Mutating a minibinder against an Actinomycetes protein

The target is the integration host factor-like helix-two turn-helix domain-containing protein of an Actinomycetes bacterium.

Target sequence, possibly a single domain: MSPALLTELRHEIASLCRQIASGQRSFVSLISLSESSRTAAESYVYVVKALEAEPRIGKVRARRIMTDIGIAERCNIGSLTAHQVEQLKAALHS

Starting binder sequence: DEEEEKEQLEDEIERLKAIIIELMAQLIKLQKELRSVKKEKKKVGGKADEDEYEELMEQEDILKALIKKAKKELKKAKKKLKKAEKKIEKAQ

Modelled complex:
Amino acid sequence: MSPALLTELRHEIASLCRQIASGQRSFVSLISLSESSRTAAESYVYVVKALEAEPRIGKVRARRIMTDIGIAERCNIGSLTAHQVEQLKAALHS
Amino acid sequence: DEEEEKEQLEDEIERLKAIIIELMAQLIKLQKELRSVKKEKKKVGGKADEDEYEELMEQEDILKALIKKAKKELKKAKKKLKKAEKKIEKAQ
């Protein structure tokens, strides 16, 4: 493992969030990945950070969605249960 | 052939020992980084900078997850080493 592992992961997480913000990637596609398909950055990023990056969501709506589902504020993507993933998908579809 | 299998097992033992040493070194480094992040988090907490504090919380959680993973892999490597050593002992 590289001596700069945390630094690399922080860069990858920032890039992931920018990709979601620009529309190159969606939060729904991120949470739909299987455990074996996710990178470390995709697993360790906070759910709230990735969700609030969505252009139509933002900080206030992201926190409301997570509170309604009961997802902890420090929960990362890799820790979501299958049920929580389905609840998030449902909340994001009109 | 039995001698070739013994040599392959001895090679695996040496590889596992090297992996264990590397994982232990990695754990020491990760634990040092975690202490540094905790110290910085305490310092920023006194300044009430919410964005910086949240970033440090994320770093802390990432480091804890990496440490947990490395400890799990270390346990697996040690288990494999014991199994390989037992096999070579029985083959003698």

Every structure and binding outcome here comes from prediction, and none has been measured.

1. Binder E58, in helix 2, rests against target Y46, makes a backbone hydrogen bond to it and forms a salt bridge with target K49. Binder A65 touches target Y44. Does E58Q/A65F improve predicted recognition of the target? Result: No, it worsens greatly. No reliable complex emerges, so the cause is uncertain, though lost charge or added bulk could contribute. The starting sequence remains the working design.

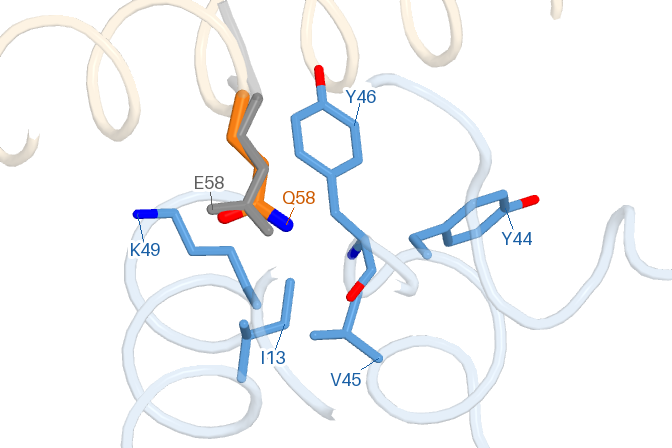
Binder E58Q, with the old side chain in gray, the new in orange, and target I13, Y44, V45, Y46 and K49 in blue. In every panel, a dashed line is a polar contact in that particular model; the discussion ignores those that don't recur across predictions.

2. Binder E33, in helix 1, grazes target P3 and L6, while binder E58 engages target Y46 and K49. Is predicted binding up, down or flat with E33S/E58Q? Result: Roughly flat, and neither mutation is kept. S33 makes no lasting contact. Q58 adds a hydrogen bond to the target Y46 backbone, and target K49 trades binder partners E55 and E58 for E54. These shifts may cancel out.

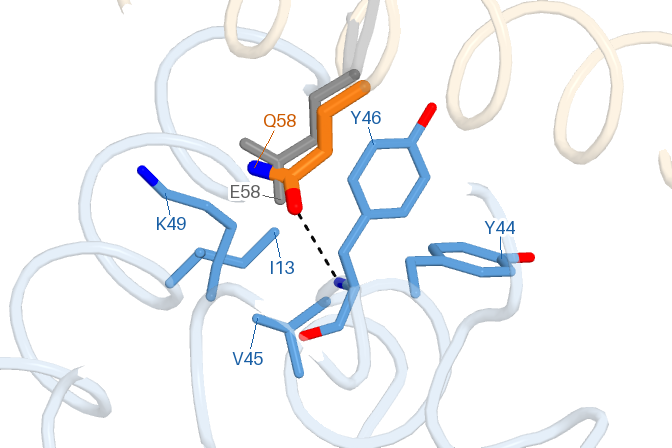
Binder E58Q beside target Y44, V45, Y46 and K49.

3. In helix 1, binder Q26 touches target M1 and binder S36 has no regular partner. Binder E58 meets target Y46 and K49. Could you say whether Q26H/S36T/E58Q is favourable for binding? Result: Yes, it is predicted to be favourable and becomes the working design. H26 still touches target M1, T36 stays free, and the contacts around Q58 rearrange much as in mutant 2. The contacts do not explain why this combination fares better.

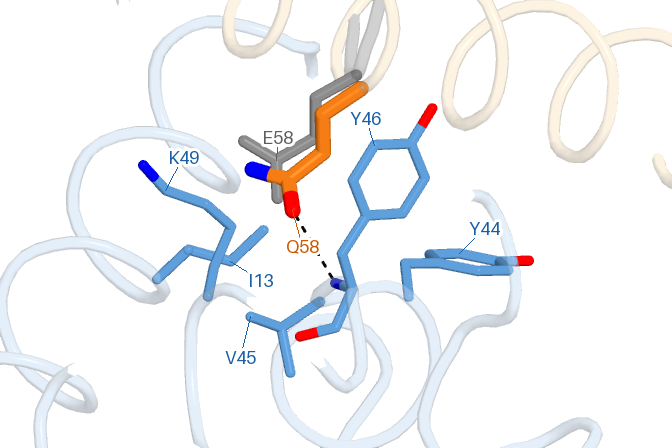
Binder E58Q among target I13, V45, Y46 and K49.

4. Binder K29, in helix 1, now leans on target L5, and binder E33 brushes target L6. State whether K29R/E33A is favourable or unfavourable for binding. Result: Strongly unfavourable in the prediction, so it is dropped. R29 hydrogen-bonds to the target M1 backbone, and A33 has no stable contact. Binder E54 loses its salt bridge to target R63, and binder Q58 a backbone hydrogen bond to target Y46, suggesting that changes in helix 1 can unsettle helix 2.

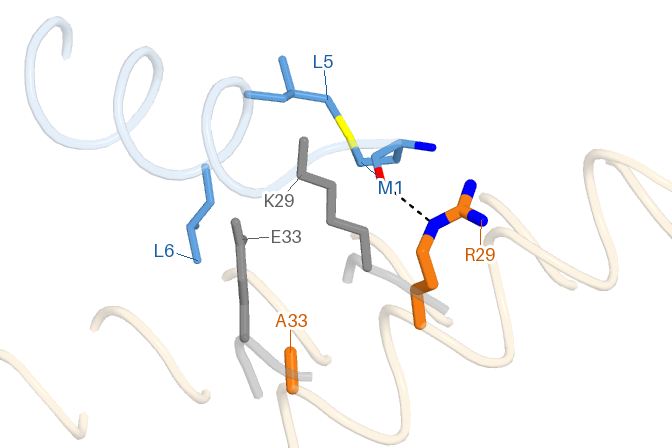
Binder K29R/E33A with target M1, L5 and L6.

5. Binder E33 skims target L6. In helix 2, binder Q59 lies against target L6 and R10, and binder L63 against target L6. Does E33M/Q59Y/L63V improve predicted recognition? Result: No, it worsens, and the working design stands. M33 meets target P3 and L6, and Y59 keeps the old partners. However, V63 hardly reaches target L6 and binder I62 loses it, so looser packing there may outweigh the gain.

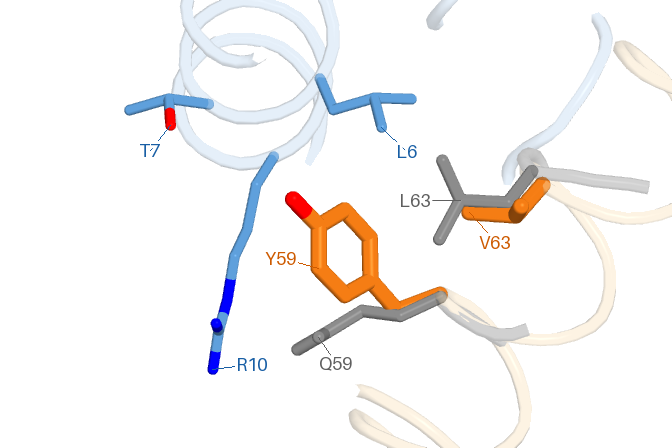
Binder Q59Y/L63V near target L6, T7 and R10.

6. In helix 2, binder M57 contacts target Y46 and R74, with a backbone hydrogen bond to the tyrosine. Binder L66 sits against target L9 and Y44. Does M57K/L66A send predicted binding up, down or leave it flat? Result: Far down, and it is discarded. The binder cannot be placed with confidence. Lysine may repel target R74, and alanine may give up useful hydrophobic contact.

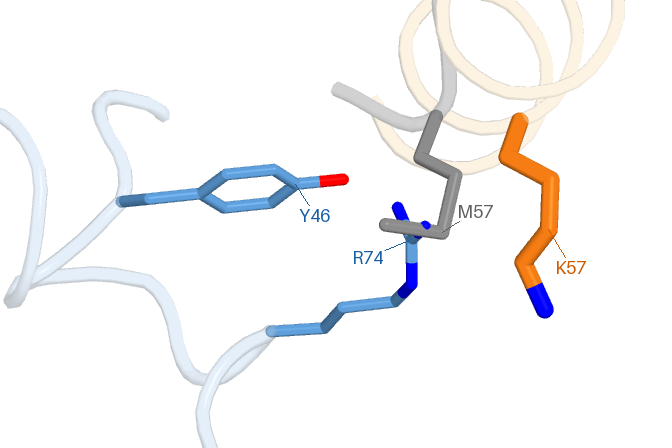
Binder M57K beside target Y46 and R74.

7. Binder E54, in helix 2, forms salt bridges with target K49 and R63 but lies near the target's acidic E52 and E73. Binder A65 touches target Y44. Would you call E54V/A65F favourable? Result: No, predicted binding is weaker, and neither mutation is kept. V54 nestles against target Y46 and K49, and F65 against target A40 and Y44. Binder Q58 loses a backbone hydrogen bond to target Y46, perhaps because the new packing shifts the helix.

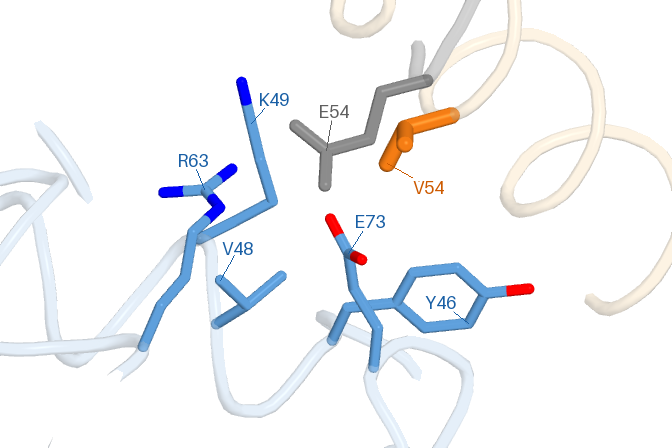
Binder E54V with target Y46, K49, R63 and E73.

8. Binder M57 and Q58 both pack against and hydrogen-bond to target Y46, and the methionine also reaches target R74. State whether M57Q/Q58V is favourable or unfavourable. Result: Highly unfavourable for predicted binding, so the working design stays. No dependable bound arrangement appears. Valine cannot form side-chain hydrogen bonds and suits helices poorly, which may matter, but its effect is not isolated.

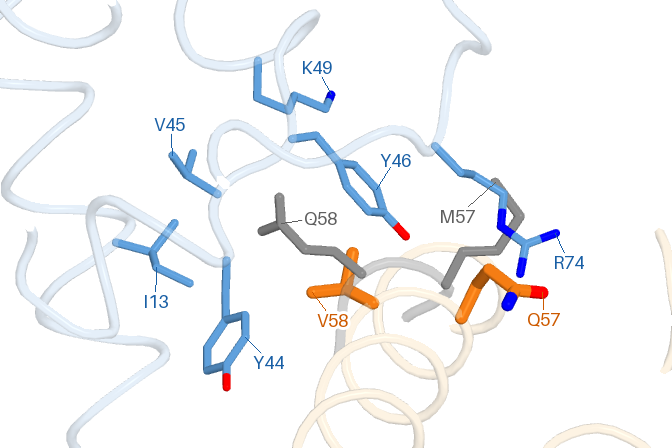
Binder M57Q/Q58V near target Y44, Y46, K49 and R74.

9. Binder L63 contacts target L6, and binder A65 contacts target Y44. Does L63K/A65P confer better predicted recognition? Result: No, it is far worse and is set aside. There is no trustworthy complex to inspect. Proline probably disrupts helix 2, and lysine would put a charge beside a hydrophobic target residue.

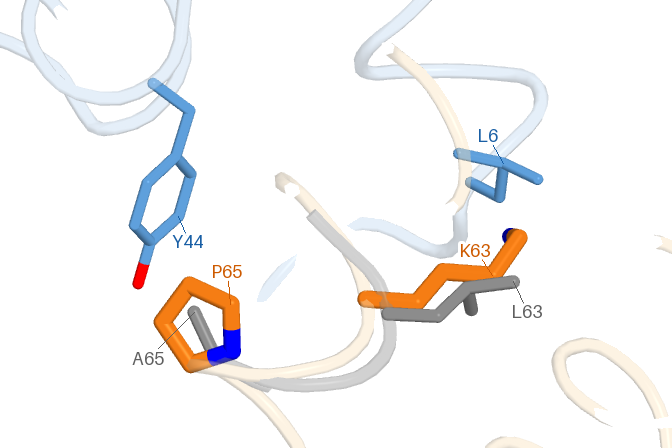
Binder L63K/A65P, laid onto the earlier design's pose, with target L6 and Y44.

10. Binder D51, in helix 2, forms a salt bridge with target K59, and binder Q58 hydrogen-bonds to target Y46. Up, down or flat: how does D51A/Q58I affect predicted binding? Result: Sharply down, and it is not kept. No convincing binding position is found, plausibly because neither new side chain can supply the polar interaction it replaces.

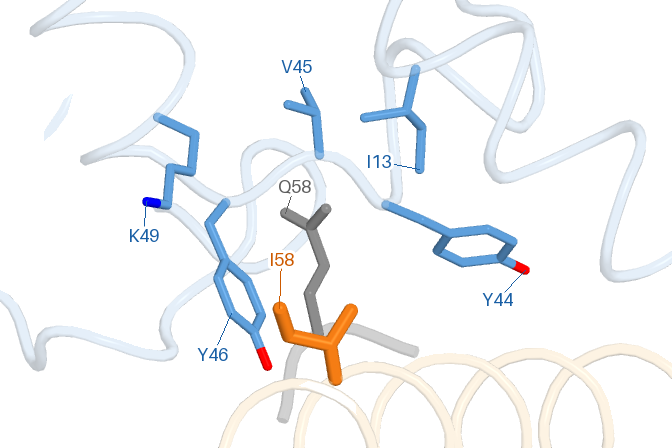
Binder Q58I among target I13, V45, Y46 and K49.

11. Binder E54 pairs with target K49 and R63 while close to target E52 and E73. Binder M57 lies against target Y46 and R74. Could you say whether E54I/M57N is favourable? Result: Yes, predicted binding improves, and this becomes the working design. I54 packs against target Y46, K49 and E73, N57 preserves the methionine's contacts, and binder E50 takes over the bridge to target R63, though near target E73. Hydrophobic packing may suit this patch of mixed charge, but mutant 7, with valine here, suggests that it is not sufficient.

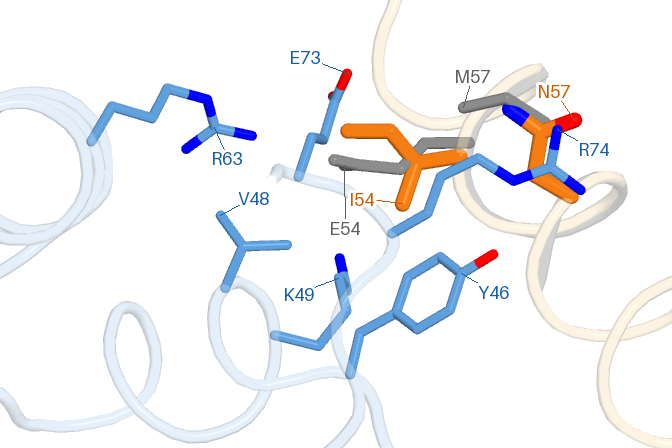
Binder E54I/M57N with target Y46, K49, R63, E73 and R74.

12. Binder E50 pairs with target R63, and binder N57 touches target Y46 and R74. Binder D61, also in helix 2, hydrogen-bonds to target Y46 and forms a salt bridge with target R74. State whether E50Q/N57Y/D61Y is favourable or unfavourable. Result: Very unfavourable for predicted binding, so it is dropped. No credible complex forms. Removing the acids and crowding target Y46 with aromatic rings are both possible causes.

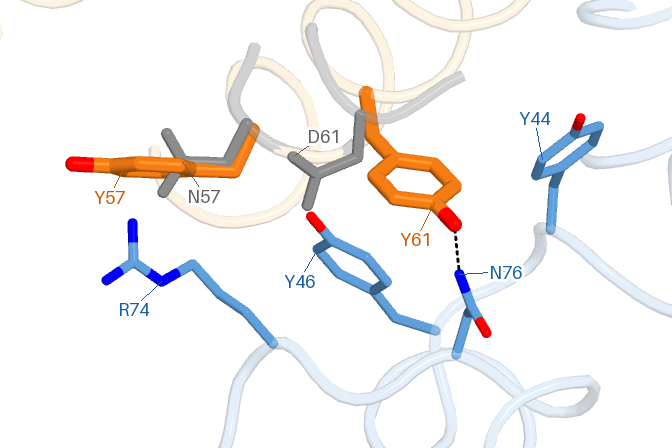
Binder N57Y/D61Y beside target Y44, Y46, R74 and N76.

13. Along helix 2, binder Q59 contacts target L6 and R10, binder E60 forms a salt bridge with target R74, and the binder's own E73 has no regular partner. Does Q59F/E60R/E73W improve predicted recognition? Result: No, it worsens greatly, and the working design stands. F59 keeps the same partners and W73 stays free. R60 puts a positive charge near target R74, which loses contact with binder N57, so repulsion is a likely contributor.

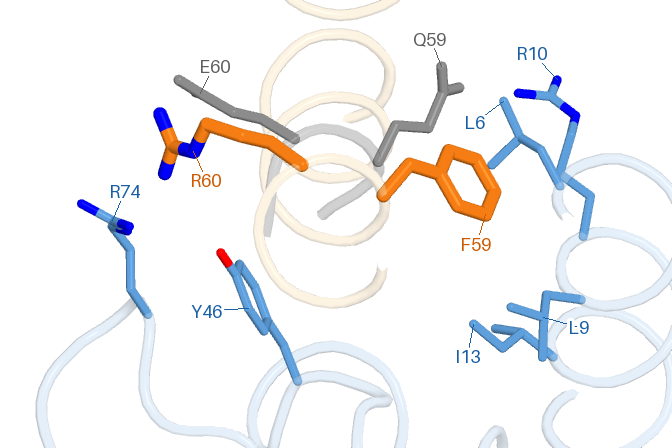
Binder Q59F/E60R near target L6, R10, Y46 and R74.

14. Binder I54 rests on target Y46, K49 and E73, and binder E60 pairs with target R74. Is predicted binding up, down or flat with I54Y/E60G? Result: Down, and neither mutation is kept. Y54 contacts target Y46, V48 and K49, while G60 has no lasting contact. The lost salt bridge and glycine's tendency to loosen helices may both count, though the tyrosine could also contribute.

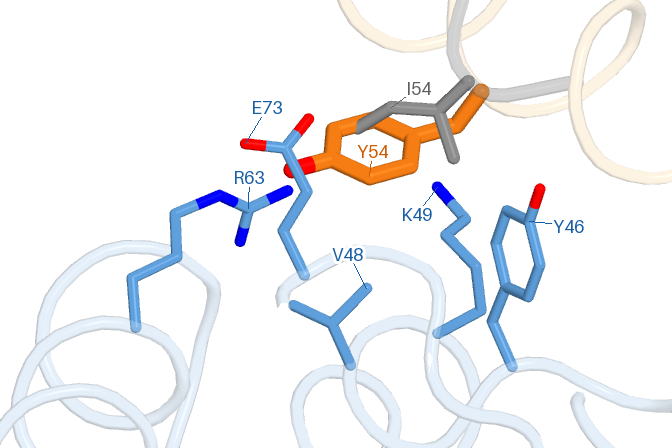
Binder I54Y with target Y46, V48, K49 and E73.

15. Binder N57 and Q58 both hydrogen-bond to target Y46, and the asparagine also touches target R74. Would you call N57D/Q58M favourable? Result: No, predicted binding weakens, and it is set aside. D57 gains a salt bridge to target R74, but binder E60 loses its own. M58 packs against target I13, V45, Y46 and K49, yet lacks glutamine's extra hydrogen bond to the target backbone. Broader packing may not repay those losses.

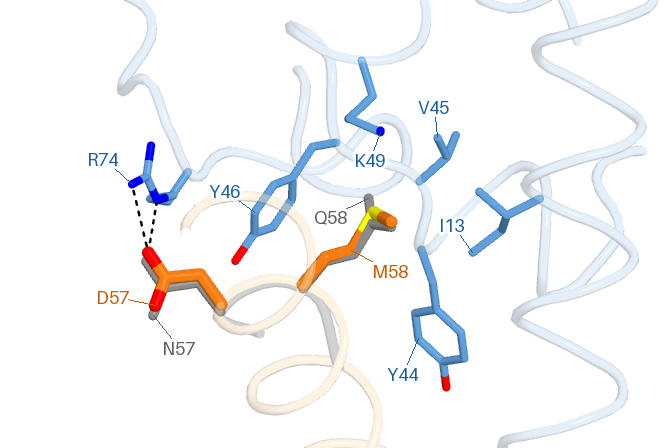
Binder N57D/Q58M among target I13, V45, Y46, K49 and R74.

16. Binder N57 meets target Y46 and R74, and binder L66 touches target L9. State whether N57V/L66V is favourable or unfavourable. Result: Strongly unfavourable for predicted binding, so the working design stays. The binder's placement is too uncertain to read contacts from. Valine branches close to the backbone and may fit these helical positions badly.

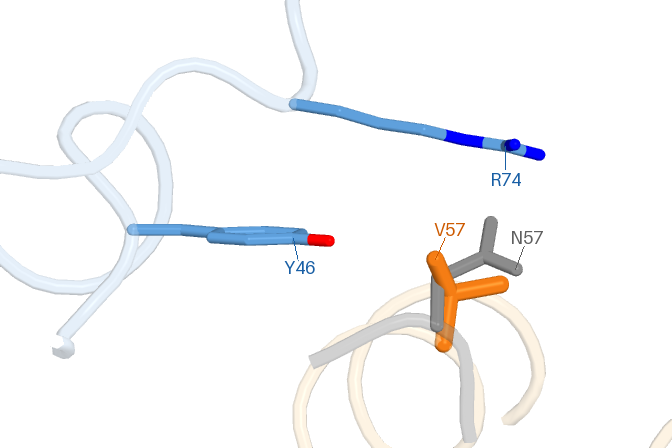
Binder N57V beside target Y46 and R74.

17. Binder I54 contacts target Y46, K49 and E73, and binder Q58 hydrogen-bonds to the target Y46 backbone. Does I54H/Q58Y improve predicted recognition? Result: No, it is much worse and is discarded. No well-defined complex results. The new rings may crowd target Y46, and glutamine's amide is no longer there to bond with it.

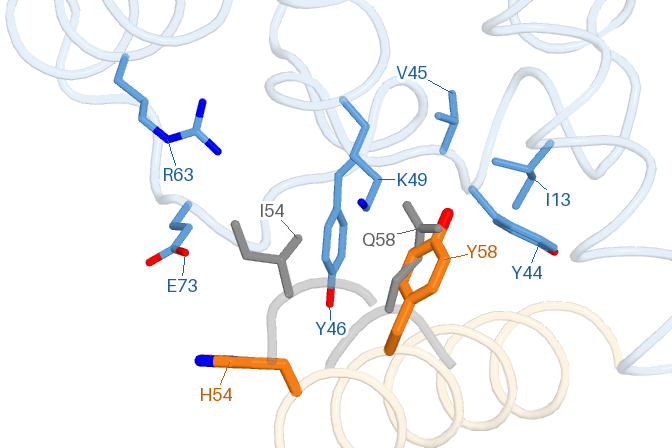
Binder I54H/Q58Y near target Y46, K49, R63 and E73.

18. Binder L30, in helix 1, has no consistent target contact, and binder L63 leans on target L6. Up, down or flat: how does L30N/L63A affect predicted binding? Result: Up, and this becomes the working design. N30 hydrogen-bonds to the backbone of target A4 and L6, while A63 only grazes target L6. Binder H26, K29 and N30 settle against target L5, and binder E33 against target L6, although binder E55 loses its bridge to target R10. Asparagine may anchor this stretch of the target while alanine makes room, but neither is tested alone.

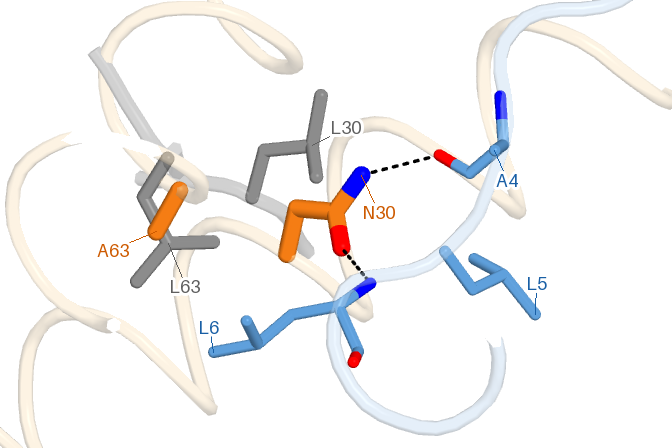
Binder L30N/L63A with target A4, L5 and L6.

19. Binder H26 rests on target L5, and binder A65 on target Y44. Could you say whether H26N/A65R is favourable? Result: It looks neutral in the prediction and is not kept. N26 touches target P3 and hydrogen-bonds to the backbone of target P3 and A4, while R65 retains contact with target Y44. The new bonds may merely replace the lost packing.

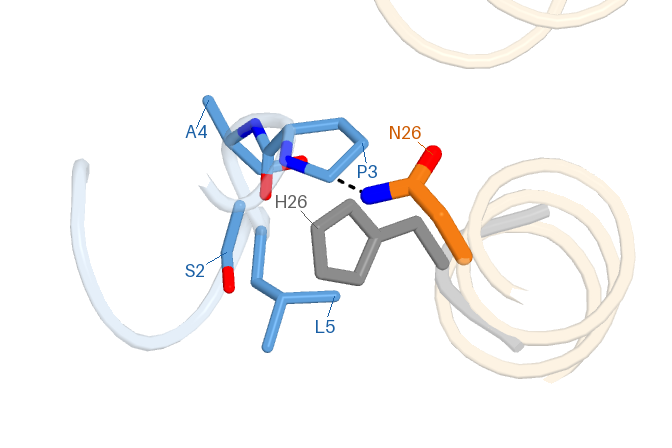
Binder H26N beside target S2, P3, A4 and L5.

The best design is mutant 18, which carries Q26H/L30N/S36T/E54I/M57N/E58Q/L63A. It is predicted to bind far better than the starting design, and its interface is modelled with confidence.

Final binder sequence: DEEEEKEQLEDEIERLKAIIIELMAHLIKNQKELRTVKKEKKKVGGKADEDEYIELNQQEDIAKALIKKAKKELKKAKKKLKKAEKKIEKAQ

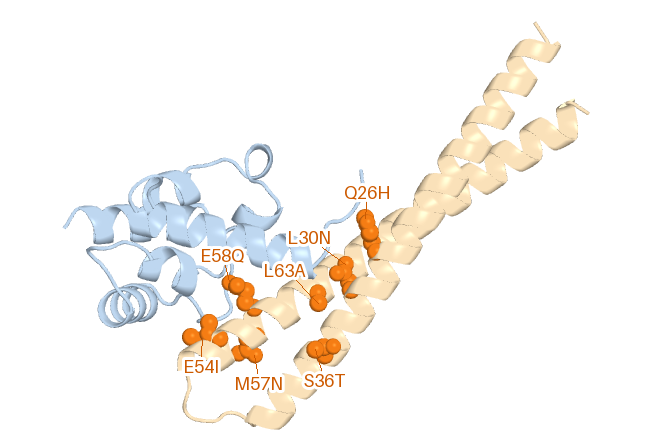
The whole final complex, with the target in pale blue, the binder in pale orange and side chains that differ from the start as orange spheres.

What does this target want from a binder? Because the mutations always come in groups, preferences at single positions are inferences. The predictions favour a polar cluster on helix 2, where binder N57, Q58 and D61 both pack against and hydrogen-bond to target Y46, with hydrophobic binder I54 alongside. They also favour acids facing the target's basic residues: binder E60 and D61 at target R74, binder E50 at target R63, and binder D51 at target K59.

Near the target's N terminus, the predictions favour an amide at binder position 30 that can bond to the backbone, supported by packing from binder H26, K29, E33 and Q59. Hydrophobic binder I62 and L66 together cover target L5, L6, L9 and Y44. Binder position 63 can be small when paired with N30, and position 65 accepts alanine, or arginine in the company of H26N.

The predictions disfavour binders carrying hydrophobic or aromatic replacements for Q58, a positive charge facing target R74, shorter side chains at 66, phenylalanine at 65, or proline or glycine at the helix 2 positions tried. Position 57 appears selective, with only methionine and asparagine found in the designs that advance. Extra packing does not seem to pay when it costs a hydrogen bond to target Y46.